# Design review: a nanobody against a Victivallales PqqD family protein

Target, a PqqD family protein from Victivallales: MTRAGFSAIYRDEKEIGAILFNAETGESYGLNPVAKAIWEGASAGVGREGIFEMLRQRFAGVPESARNDIDELINMLLNKGFLQNVPENNGGI

Starting nanobody, numbered sequentially along the chain: QVQLVESGGGLVQAGDSLRLSCAASGRTSSIFTMAWFRQAPGKEREFVAAIRSSSGRTYYADSVRGRFTISKDNAKNTVNLRMNSLKSEDTAIYYCAATLQIKLGYVGGPDYYDYWGQGTQVTVSS

In silico complex, binder last:
């Protein structure tokens, strides 16, 4: 499971989306509303399938291929230090 | 701020190959997606190919799949388009595009991208 990286700073922009800032590297990115929702789920520890189901409930027209986009976005956020992996106690998902 | 400069265009014969390059400068470490679009005279700008900077995942328009290959060189901050088996229908100005915004959505839509190059002409004679 994942949570926010130690250097990640998050600014909620409401319906427009959000901004992520890495205080260590100085990098910043805008998130549109769907990417914001993915960030919120991942930073709260929701797994990739749980995020996919949440997107289908909140947004119209989310295709099955969005699973690949969610995975890619989470991996990019991990690589850039906006997310970090947290071990699970009993080896669950 | 990102600046994009295309190169490698020219006049070639049908069936030939050509390689375009797009050099990026500025805040290149923040680029999320880069793409190639093309525009023939009197037509709307058309998606060709895109690549994610971090993962290297690629996307292609159906009209070029199997003939064109997009790739990136992160050390040089360049994105390349190798075009094989060129057809007269490939004649167009080719544009490089980039976005720094993390988002899902249709990478083939021009509105997905914030930064554009000036374009390079490709002409394919039969």
């Amino acid at each position: 499971m994942t949570r926010a990286g130690f250097s990640a700073i998050y600014r909620d922009e409401k319906e427009i989306g959000a901004i992520l800032f890495n205080a260590e590297t100085g990098e910043s990115y805008g998130l549109n509303p769907v990417a914001k929702a993915i960030w919120e789920g991942a930073s709260a520890g929701v797994g990739r399938e749980g995020i996919f189901e949440m997107l289908r409930q909140r947004f119209a027209g989310v295709p099955e291929s969005a699973r690949n986009d969610i995975d890619e976005l989470i991996n990019m956020l991990l690589n850039k230090g906006f997310l970090q992996n947290v071990p699970e106690n009993n080896g669950g998902i | 701020q990102v600046q994009l400069v295309e190169s490698g265009g020219g006049l070639v014969q049908a069936g030939d190959s050509l390689r375009l390059s797009c050099a990026a400068s500025g805040r290149t470490s923040s680029i999320f997606t880069m793409a190639w679009f093309r525009q023939a005279p009197g037509k709307e700008r058309e998606f060709v190919a895109a690549i994610r900077s971090s993962s290297g995942r690629t996307y292609y328009a159906d009209s070029v799949r199997g003939r064109f290959t997009i790739s990136k060189d992160n050390a040089k901050n360049t994105v390349n388009l190798r075009m094989n088996s060129l057809k007269s229908e490939d004649t167009a100005i080719y544009y490089c595009a980039a976005t720094l915004q993390i988002k899902l959505g249709y990478v083939g839509g021009p509105d997905y991208y914030d930064y554009w190059g000036q374009g390079t002409q490709v002409t394919v004679s039969s």

All structures and outcomes here are computed predictions, and none has been tested experimentally.

## The target's strand and the helix around E72

The first candidate combines S29R in CDR1 with R52E in CDR2. Binder S29 hydrogen-bonds to target E27 and, through its backbone, to target Y29 and K80, while binder R52 forms a salt bridge with target E72. If these changes were made, binding would probably be compromised. The model cannot place the variant reliably. A glutamate facing E72 would replace attraction with repulsion, though the two changes are not separated here. The starting design remains the incumbent, the best so far.

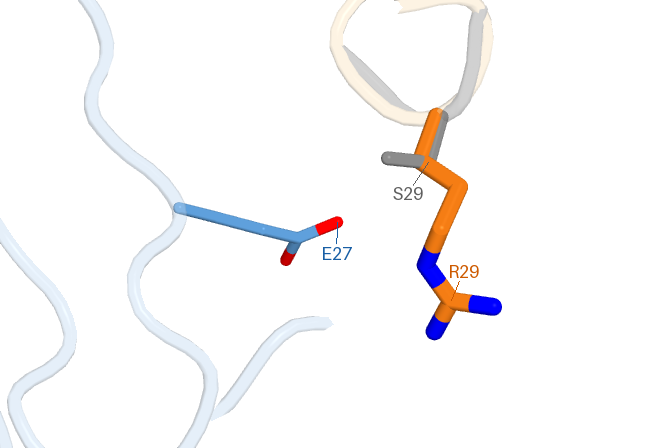
S29R near target E27, overlaid on the incumbent's pose, with the old side chain gray, the new one orange and target residues blue. The close-ups each come from a single predicted structure, whose polar contacts are dashed; the text counts only contacts that most of the models share.

Q101L changes a CDR3 glutamine that rests against target G30. The variant's predicted interaction keeps about the strength of the incumbent's. Leucine reaches target L31 and N32 as well as G30, but the wider contact brings no clear gain, and the change is set aside.

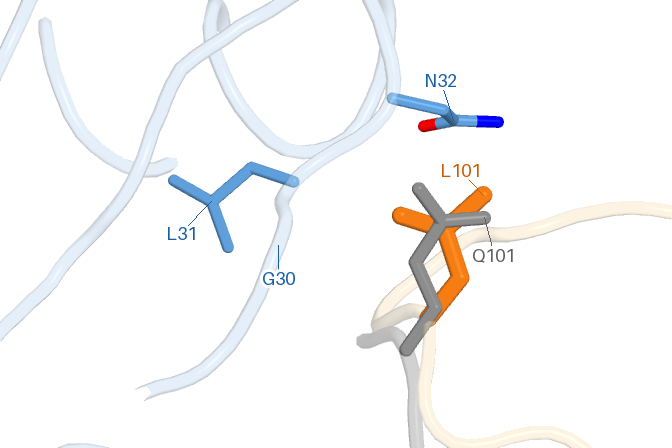
Q101L with target G30, L31 and N32.

R52S shortens the binder arginine that lies against target E72 and pairs with its charge. Seemingly, the variant's predicted affinity is lower than the incumbent's. No dependable pose emerges. Serine has neither arginine's charge nor its reach, which suggests that the salt bridge helps hold CDR2 on the helix.

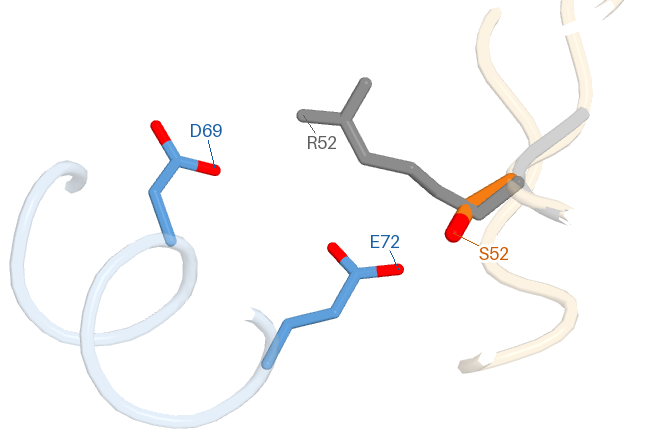
R52S overlaid on the incumbent's pose, with target D69 and E72.

F32Y adds a hydroxyl to a CDR1 ring that sits against target M76. In the prediction, this neither helps nor hurts binding appreciably. Tyrosine keeps the M76 contact, while binder S30 loses its contact with target Y29. Either ring appears acceptable, and the incumbent stays.

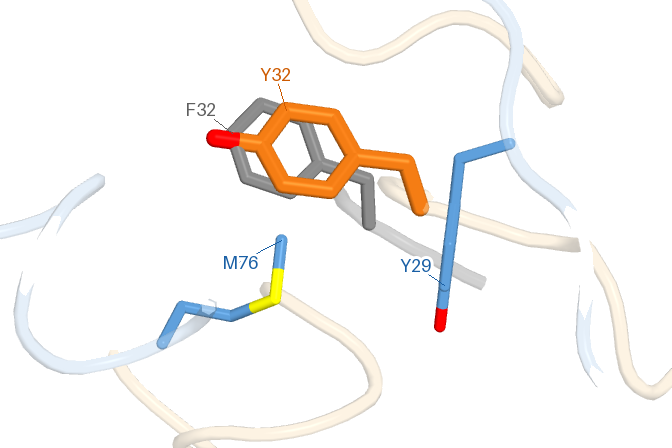
F32Y with target Y29 and M76.

The next candidate makes R27Y, R57V and L104Q. Binder R27 only grazes target S28, binder R57 forms salt bridges with target D69 and E72, and binder L104 nestles against target V34, I38 and D69. Per the model, binding moves downward. The pose is uncertain. Removing a positive charge beside acidic residues and putting a polar amide on a largely hydrophobic patch are both plausible costs, but neither is isolated.

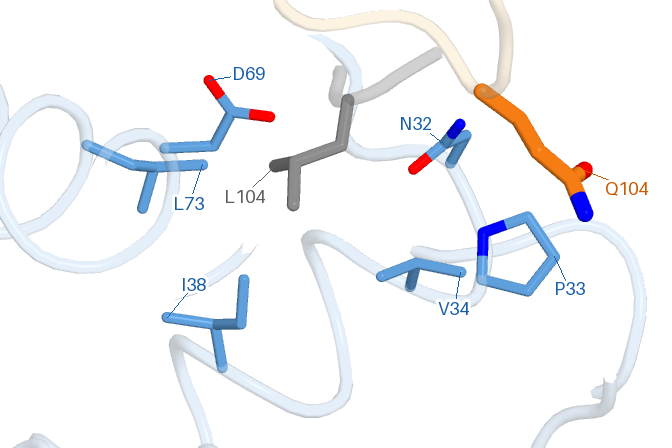
L104Q overlaid on the incumbent's pose, with target residues including V34, I38, D69 and L73.

S29R and Q101L return together with Y59F. In the incumbent, binder S29 hydrogen-bonds to target E27, binder Y59 hydrogen-bonds to target E72, and binder Q101 touches target G30. The predicted verdict is improved binding, and this candidate becomes the incumbent.

Binder R29 now forms a salt bridge with E27 and keeps the backbone bond to target Y29, though not the one to target K80. Binder L101 spreads across target G30, L31 and N32. Binder F59 has no lasting target contact, and binder S30 comes away from target Y29. Since Q101L alone is about neutral, the new charge pair is an attractive explanation, but the gain belongs to the combination.

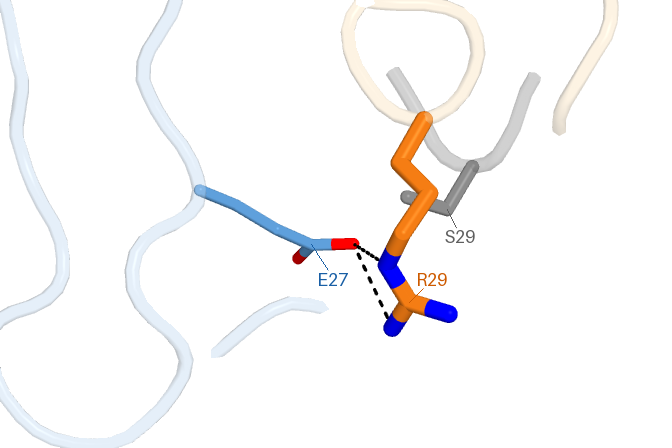
S29R with target E27.

## The hydrophobic patch and the loops around it

M34T changes a CDR1 methionine that has no stable contact with the target. If it were made, binding would probably be much the same. Threonine also stays clear of the target, consistent with a position outside the interface, and the change is not kept.

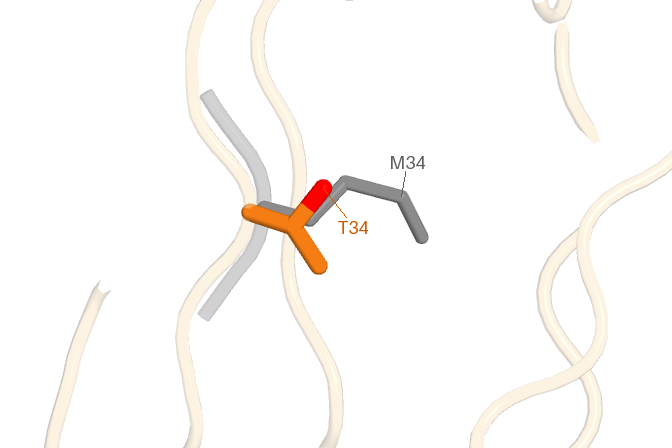
M34T, with no target residue close enough to be drawn.

L104F puts an aromatic ring in place of the binder leucine that contacts target V34, I38 and D69. The modelled interaction loses strength against the incumbent, and the variant has no well-defined pose. Phenylalanine is hydrophobic too, so the likely difficulty is fitting a larger, flat side chain between the target's helices.

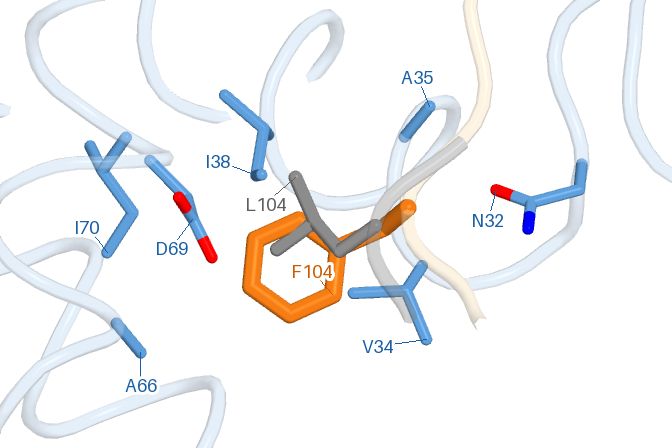
L104F with target residues including V34, A35, I38, D69 and I70.

L104N replaces the same leucine, on the same V34, I38 and D69 patch, with a small amide. Seemingly, the variant's predicted affinity is far lower than the incumbent's. The model again finds no convincing placement. Asparagine is close to leucine in size, but burying its polar group would cost hydrogen bonds to water. Together with L104F, this suggests that both shape and hydrophobicity matter here.

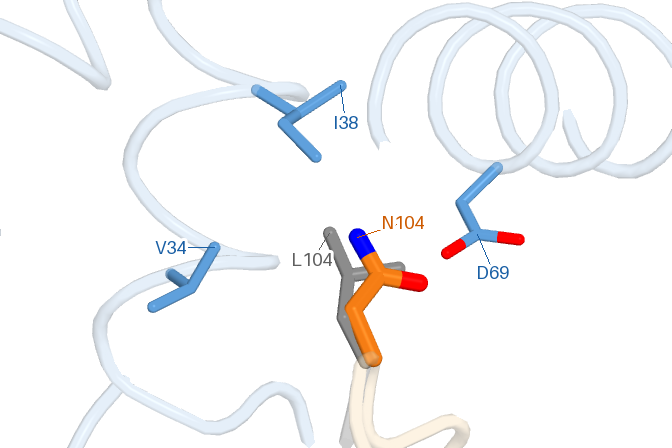
L104N overlaid on the incumbent's pose, with target V34, I38 and D69.

## The acidic residues and target M76

R52S is now tried on the current incumbent, where binder R52 still forms its salt bridge with target E72. Evaluated by the model, the change hurts binding badly and leaves the pose unresolved. This single change fails in both backgrounds, which is good reason to infer that the arginine is an anchor.

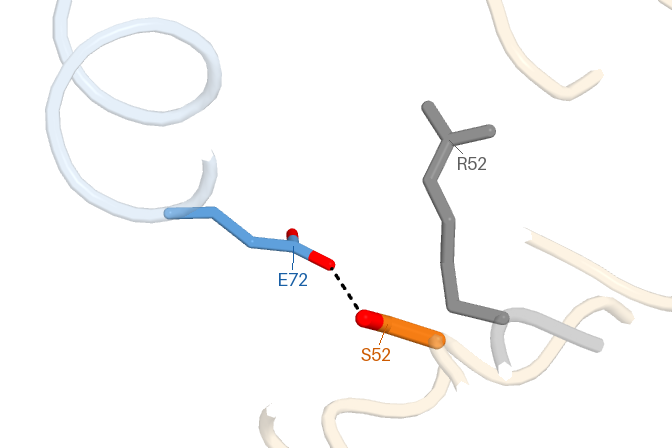
R52S with target E72.

R29Y and I31L both alter CDR1. Binder R29 pairs with target E27 and makes a backbone bond to target Y29, which binder I31 only brushes. Per the model, binding moves sharply downward. No reliable complex is obtained. Tyrosine cannot supply the salt bridge, but the starting serine holds a pose without one, so the ring's bulk or I31L may also contribute.

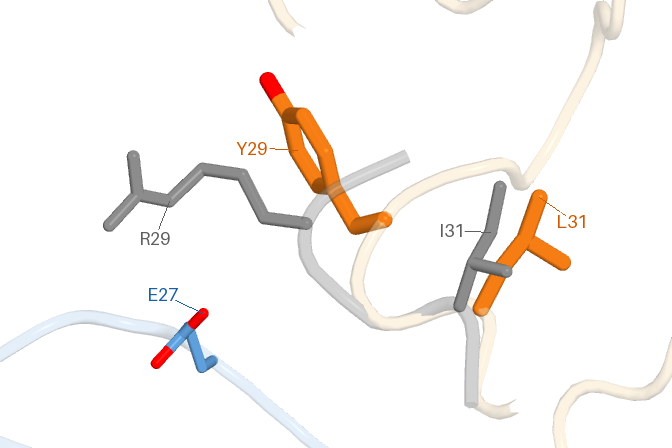
R29Y and I31L with target E27.

R52S with R57L removes both of the CDR2 arginines, of which R52 pairs with target E72 and R57 with target D69 and E72. The predicted verdict is greatly reduced binding. The variant has no trustworthy pose, presumably because the helix's acidic face loses its positive partners. R52S is already very damaging alone, so this says little about R57 itself.

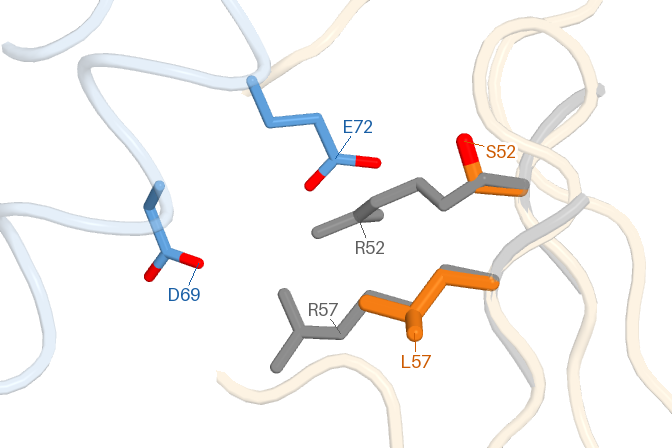
R57L and R52S overlaid on the incumbent's pose, with target D69 and E72.

F32Y comes next with S54V. In this incumbent, binder F32 is only in slight contact with target M76, and binder S54 with target M76 and K80. If both changes were made, binding would probably be improved, and the pair is carried forward.

Binder V54 settles against M76, while binder Y32 has no consistent target contact. A small hydrophobic side chain should suit the methionine better than a hydroxyl does. F32Y was about neutral in the starting design, which points toward the valine, although S54V is never tested alone.

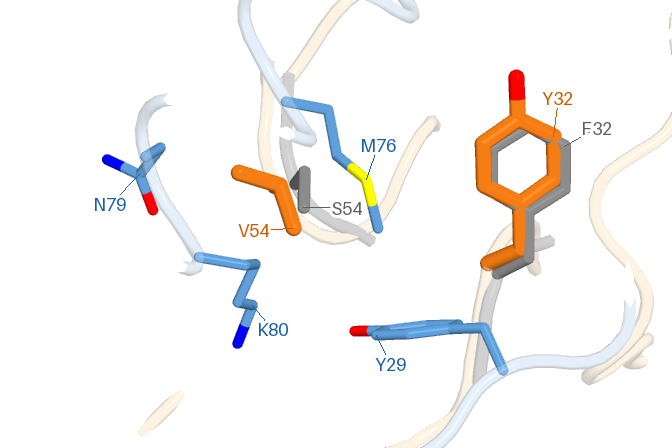
S54V and F32Y with target Y29, M76, N79 and K80.

## The strand edge and CDR3

S30N and K103V change a CDR1 serine that hydrogen-bonds to the backbone of target S28 and a CDR3 lysine that lies against target N32. The predicted interaction loses a great deal of strength against the incumbent.

Yet binder N30 keeps the backbone bond and adds contact with target E27, and binder V103 still touches N32. Binder Y32 also gains target Y29 and M76, and binder L104 gains target A35. These contacts do not explain the loss, and they show that touching more of the target need not make a better design.

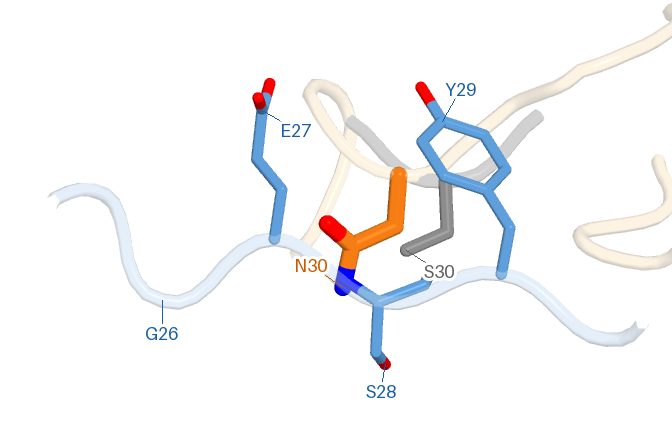
S30N with target G26, E27, S28 and Y29.

L100S replaces a CDR3 leucine that only skims target Y29 and G30. Seemingly, the variant's predicted affinity is higher, and it takes over as the incumbent.

The backbone of binder S100 now hydrogen-bonds to the backbone of target G30. Binder Y32 comes against target Y29 and M76, and binder R27 bonds to the backbone of target G26, while binder R52 lies less closely on target E72. Because the new bond at position 100 uses the main chain, serine probably acts indirectly, giving the loop room to approach the strand.

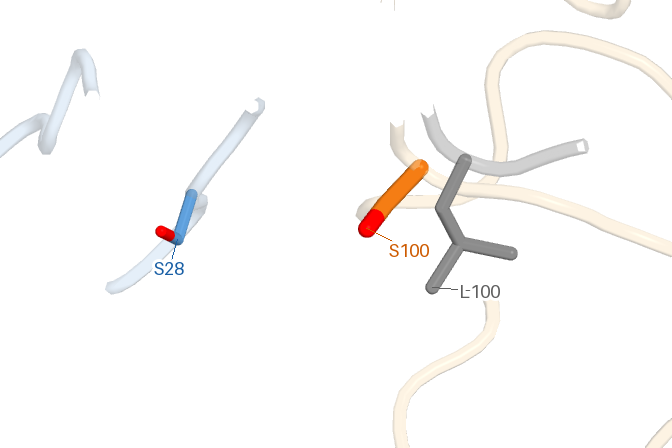
L100S with target S28.

S30E, S55Q and L104A touch all of the CDR loops. Binder S30 bonds to the backbone of target S28, binder S55 rests on and hydrogen-bonds to target E72, and binder L104 now contacts target A35, I38 and D69. In the model's evaluation, the set hurts binding severely.

Binder A104 hardly reaches its patch. Binder Q55 touches target E72 and M76 but loses the hydrogen bond. Binder E30 keeps its bond to S28 while bringing a negative charge against target E27. Binder S100 loses its backbone bond to target G30 and binder L101 leaves target N32, although binder R29 regains its bond to target K80. An underfilled patch fits the other results at position 104, but any of the changes could contribute.

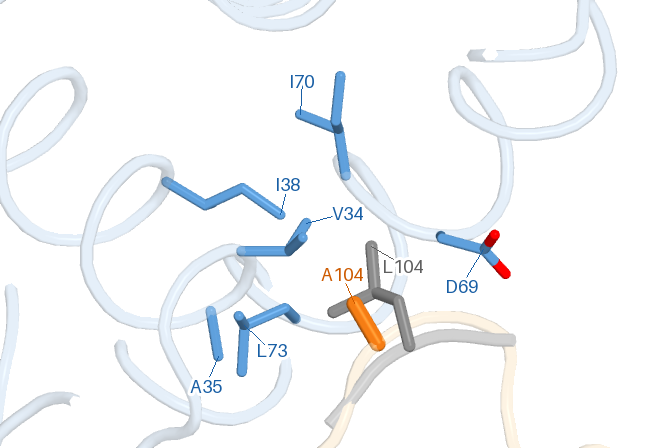
L104A with target V34, A35, I38, D69, I70 and L73.

Another candidate combines V54L, I102V and G105A. Binder V54 sits on target M76, and binder G105 is just within reach of target D69. Binder I102 is set among target Y29, L31, A35, L73 and M76, with backbone bonds to target G30 and N32. Per the model, binding moves steeply downward.

Binder V102 keeps the backbone bonds but no longer reaches M76. Binder L54 touches target M76 and N79, binder A105 remains marginal, and binder R29 gains a bond to the backbone of target T25. The shorter side chain at 102 may leave a cavity, though crowding by leucine or loss of glycine's flexibility is also possible.

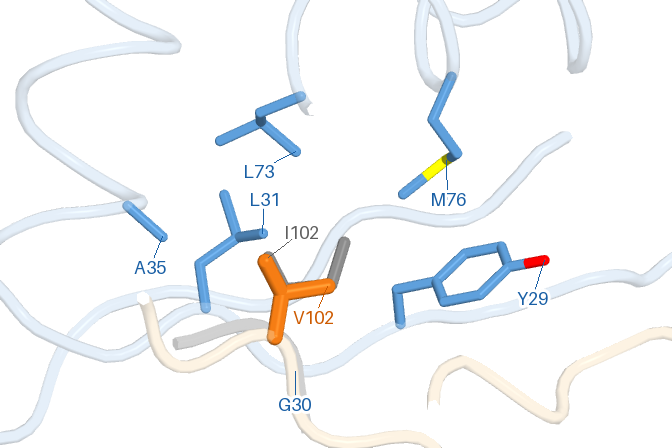
I102V with target Y29, G30, L31, A35, L73 and M76.

V107P changes a CDR3 valine with no persistent target contact. The predicted verdict is improved binding, and the change is kept. Proline makes no stable contact either. Elsewhere, binder R29 recovers its backbone bond to target K80, and binder R57 loses its salt bridge to target E72 while keeping the one to target D69. The contacts offer no clear explanation, but proline may stiffen CDR3 in a shape that suits the target.

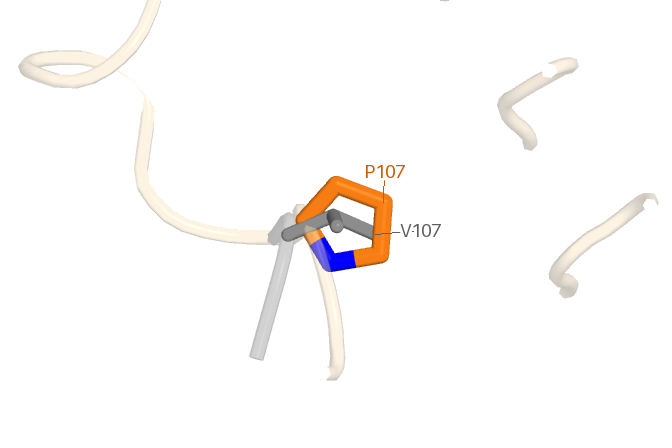
V107P, with no target residue close enough to be drawn.

## What the predictions favor

The best design overall carries S29R, F32Y, S54V, Y59F, L100S, Q101L and V107P. It is predicted to bind far better than the starting nanobody, with a confidently modelled interface.

Final design: QVQLVESGGGLVQAGDSLRLSCAASGRTRSIYTMAWFRQAPGKEREFVAAIRSVSGRTFYADSVRGRFTISKDNAKNTVNLRMNSLKSEDTAIYYCAATSLIKLGYPGGPDYYDYWGQGTQVTVSS

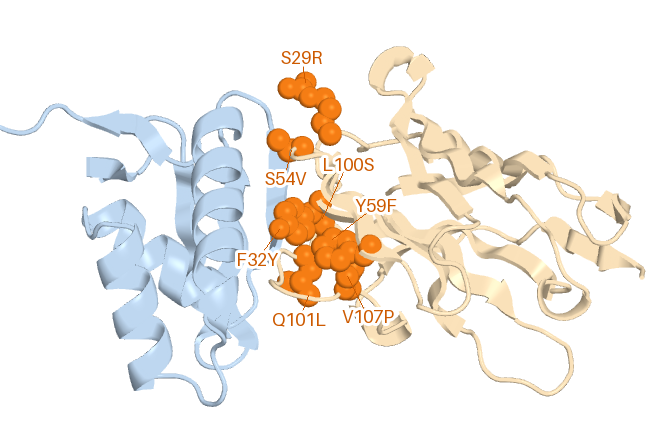
The final complex, with the target pale blue, the binder pale orange and side chains that differ from the start as orange spheres.

The predictions favor a CDR3 that pairs its backbone with target G30 and N32 and fills the neighboring hydrophobic surface. Binder I102 is central, reaching target Y29, L31, A35, L73 and M76. Binder position 104 favors leucine against target I38 and D69, and every candidate with a polar, aromatic or smaller residue there fares worse. Serine at 100 and proline at 107 each help, probably through loop shape, while L101 and K103 lie against target N32.

Around that center, the predictions favor positive charge opposite the target's acids. The firmest case is binder R52 against target E72, and with less direct evidence, binder R57 against target D69 and binder R29 against target E27. Valine at binder position 54 suits target M76, and the binder's serines at 30 and 55 supply hydrogen bonds to target S28 and E72.

The clearest things to avoid are removing R52 and replacing L104. Shortening I102, changing S30 or K103, and placing acidic residues near target E27 or E72 also call for caution, though these appear only in combinations predicted to weaken binding.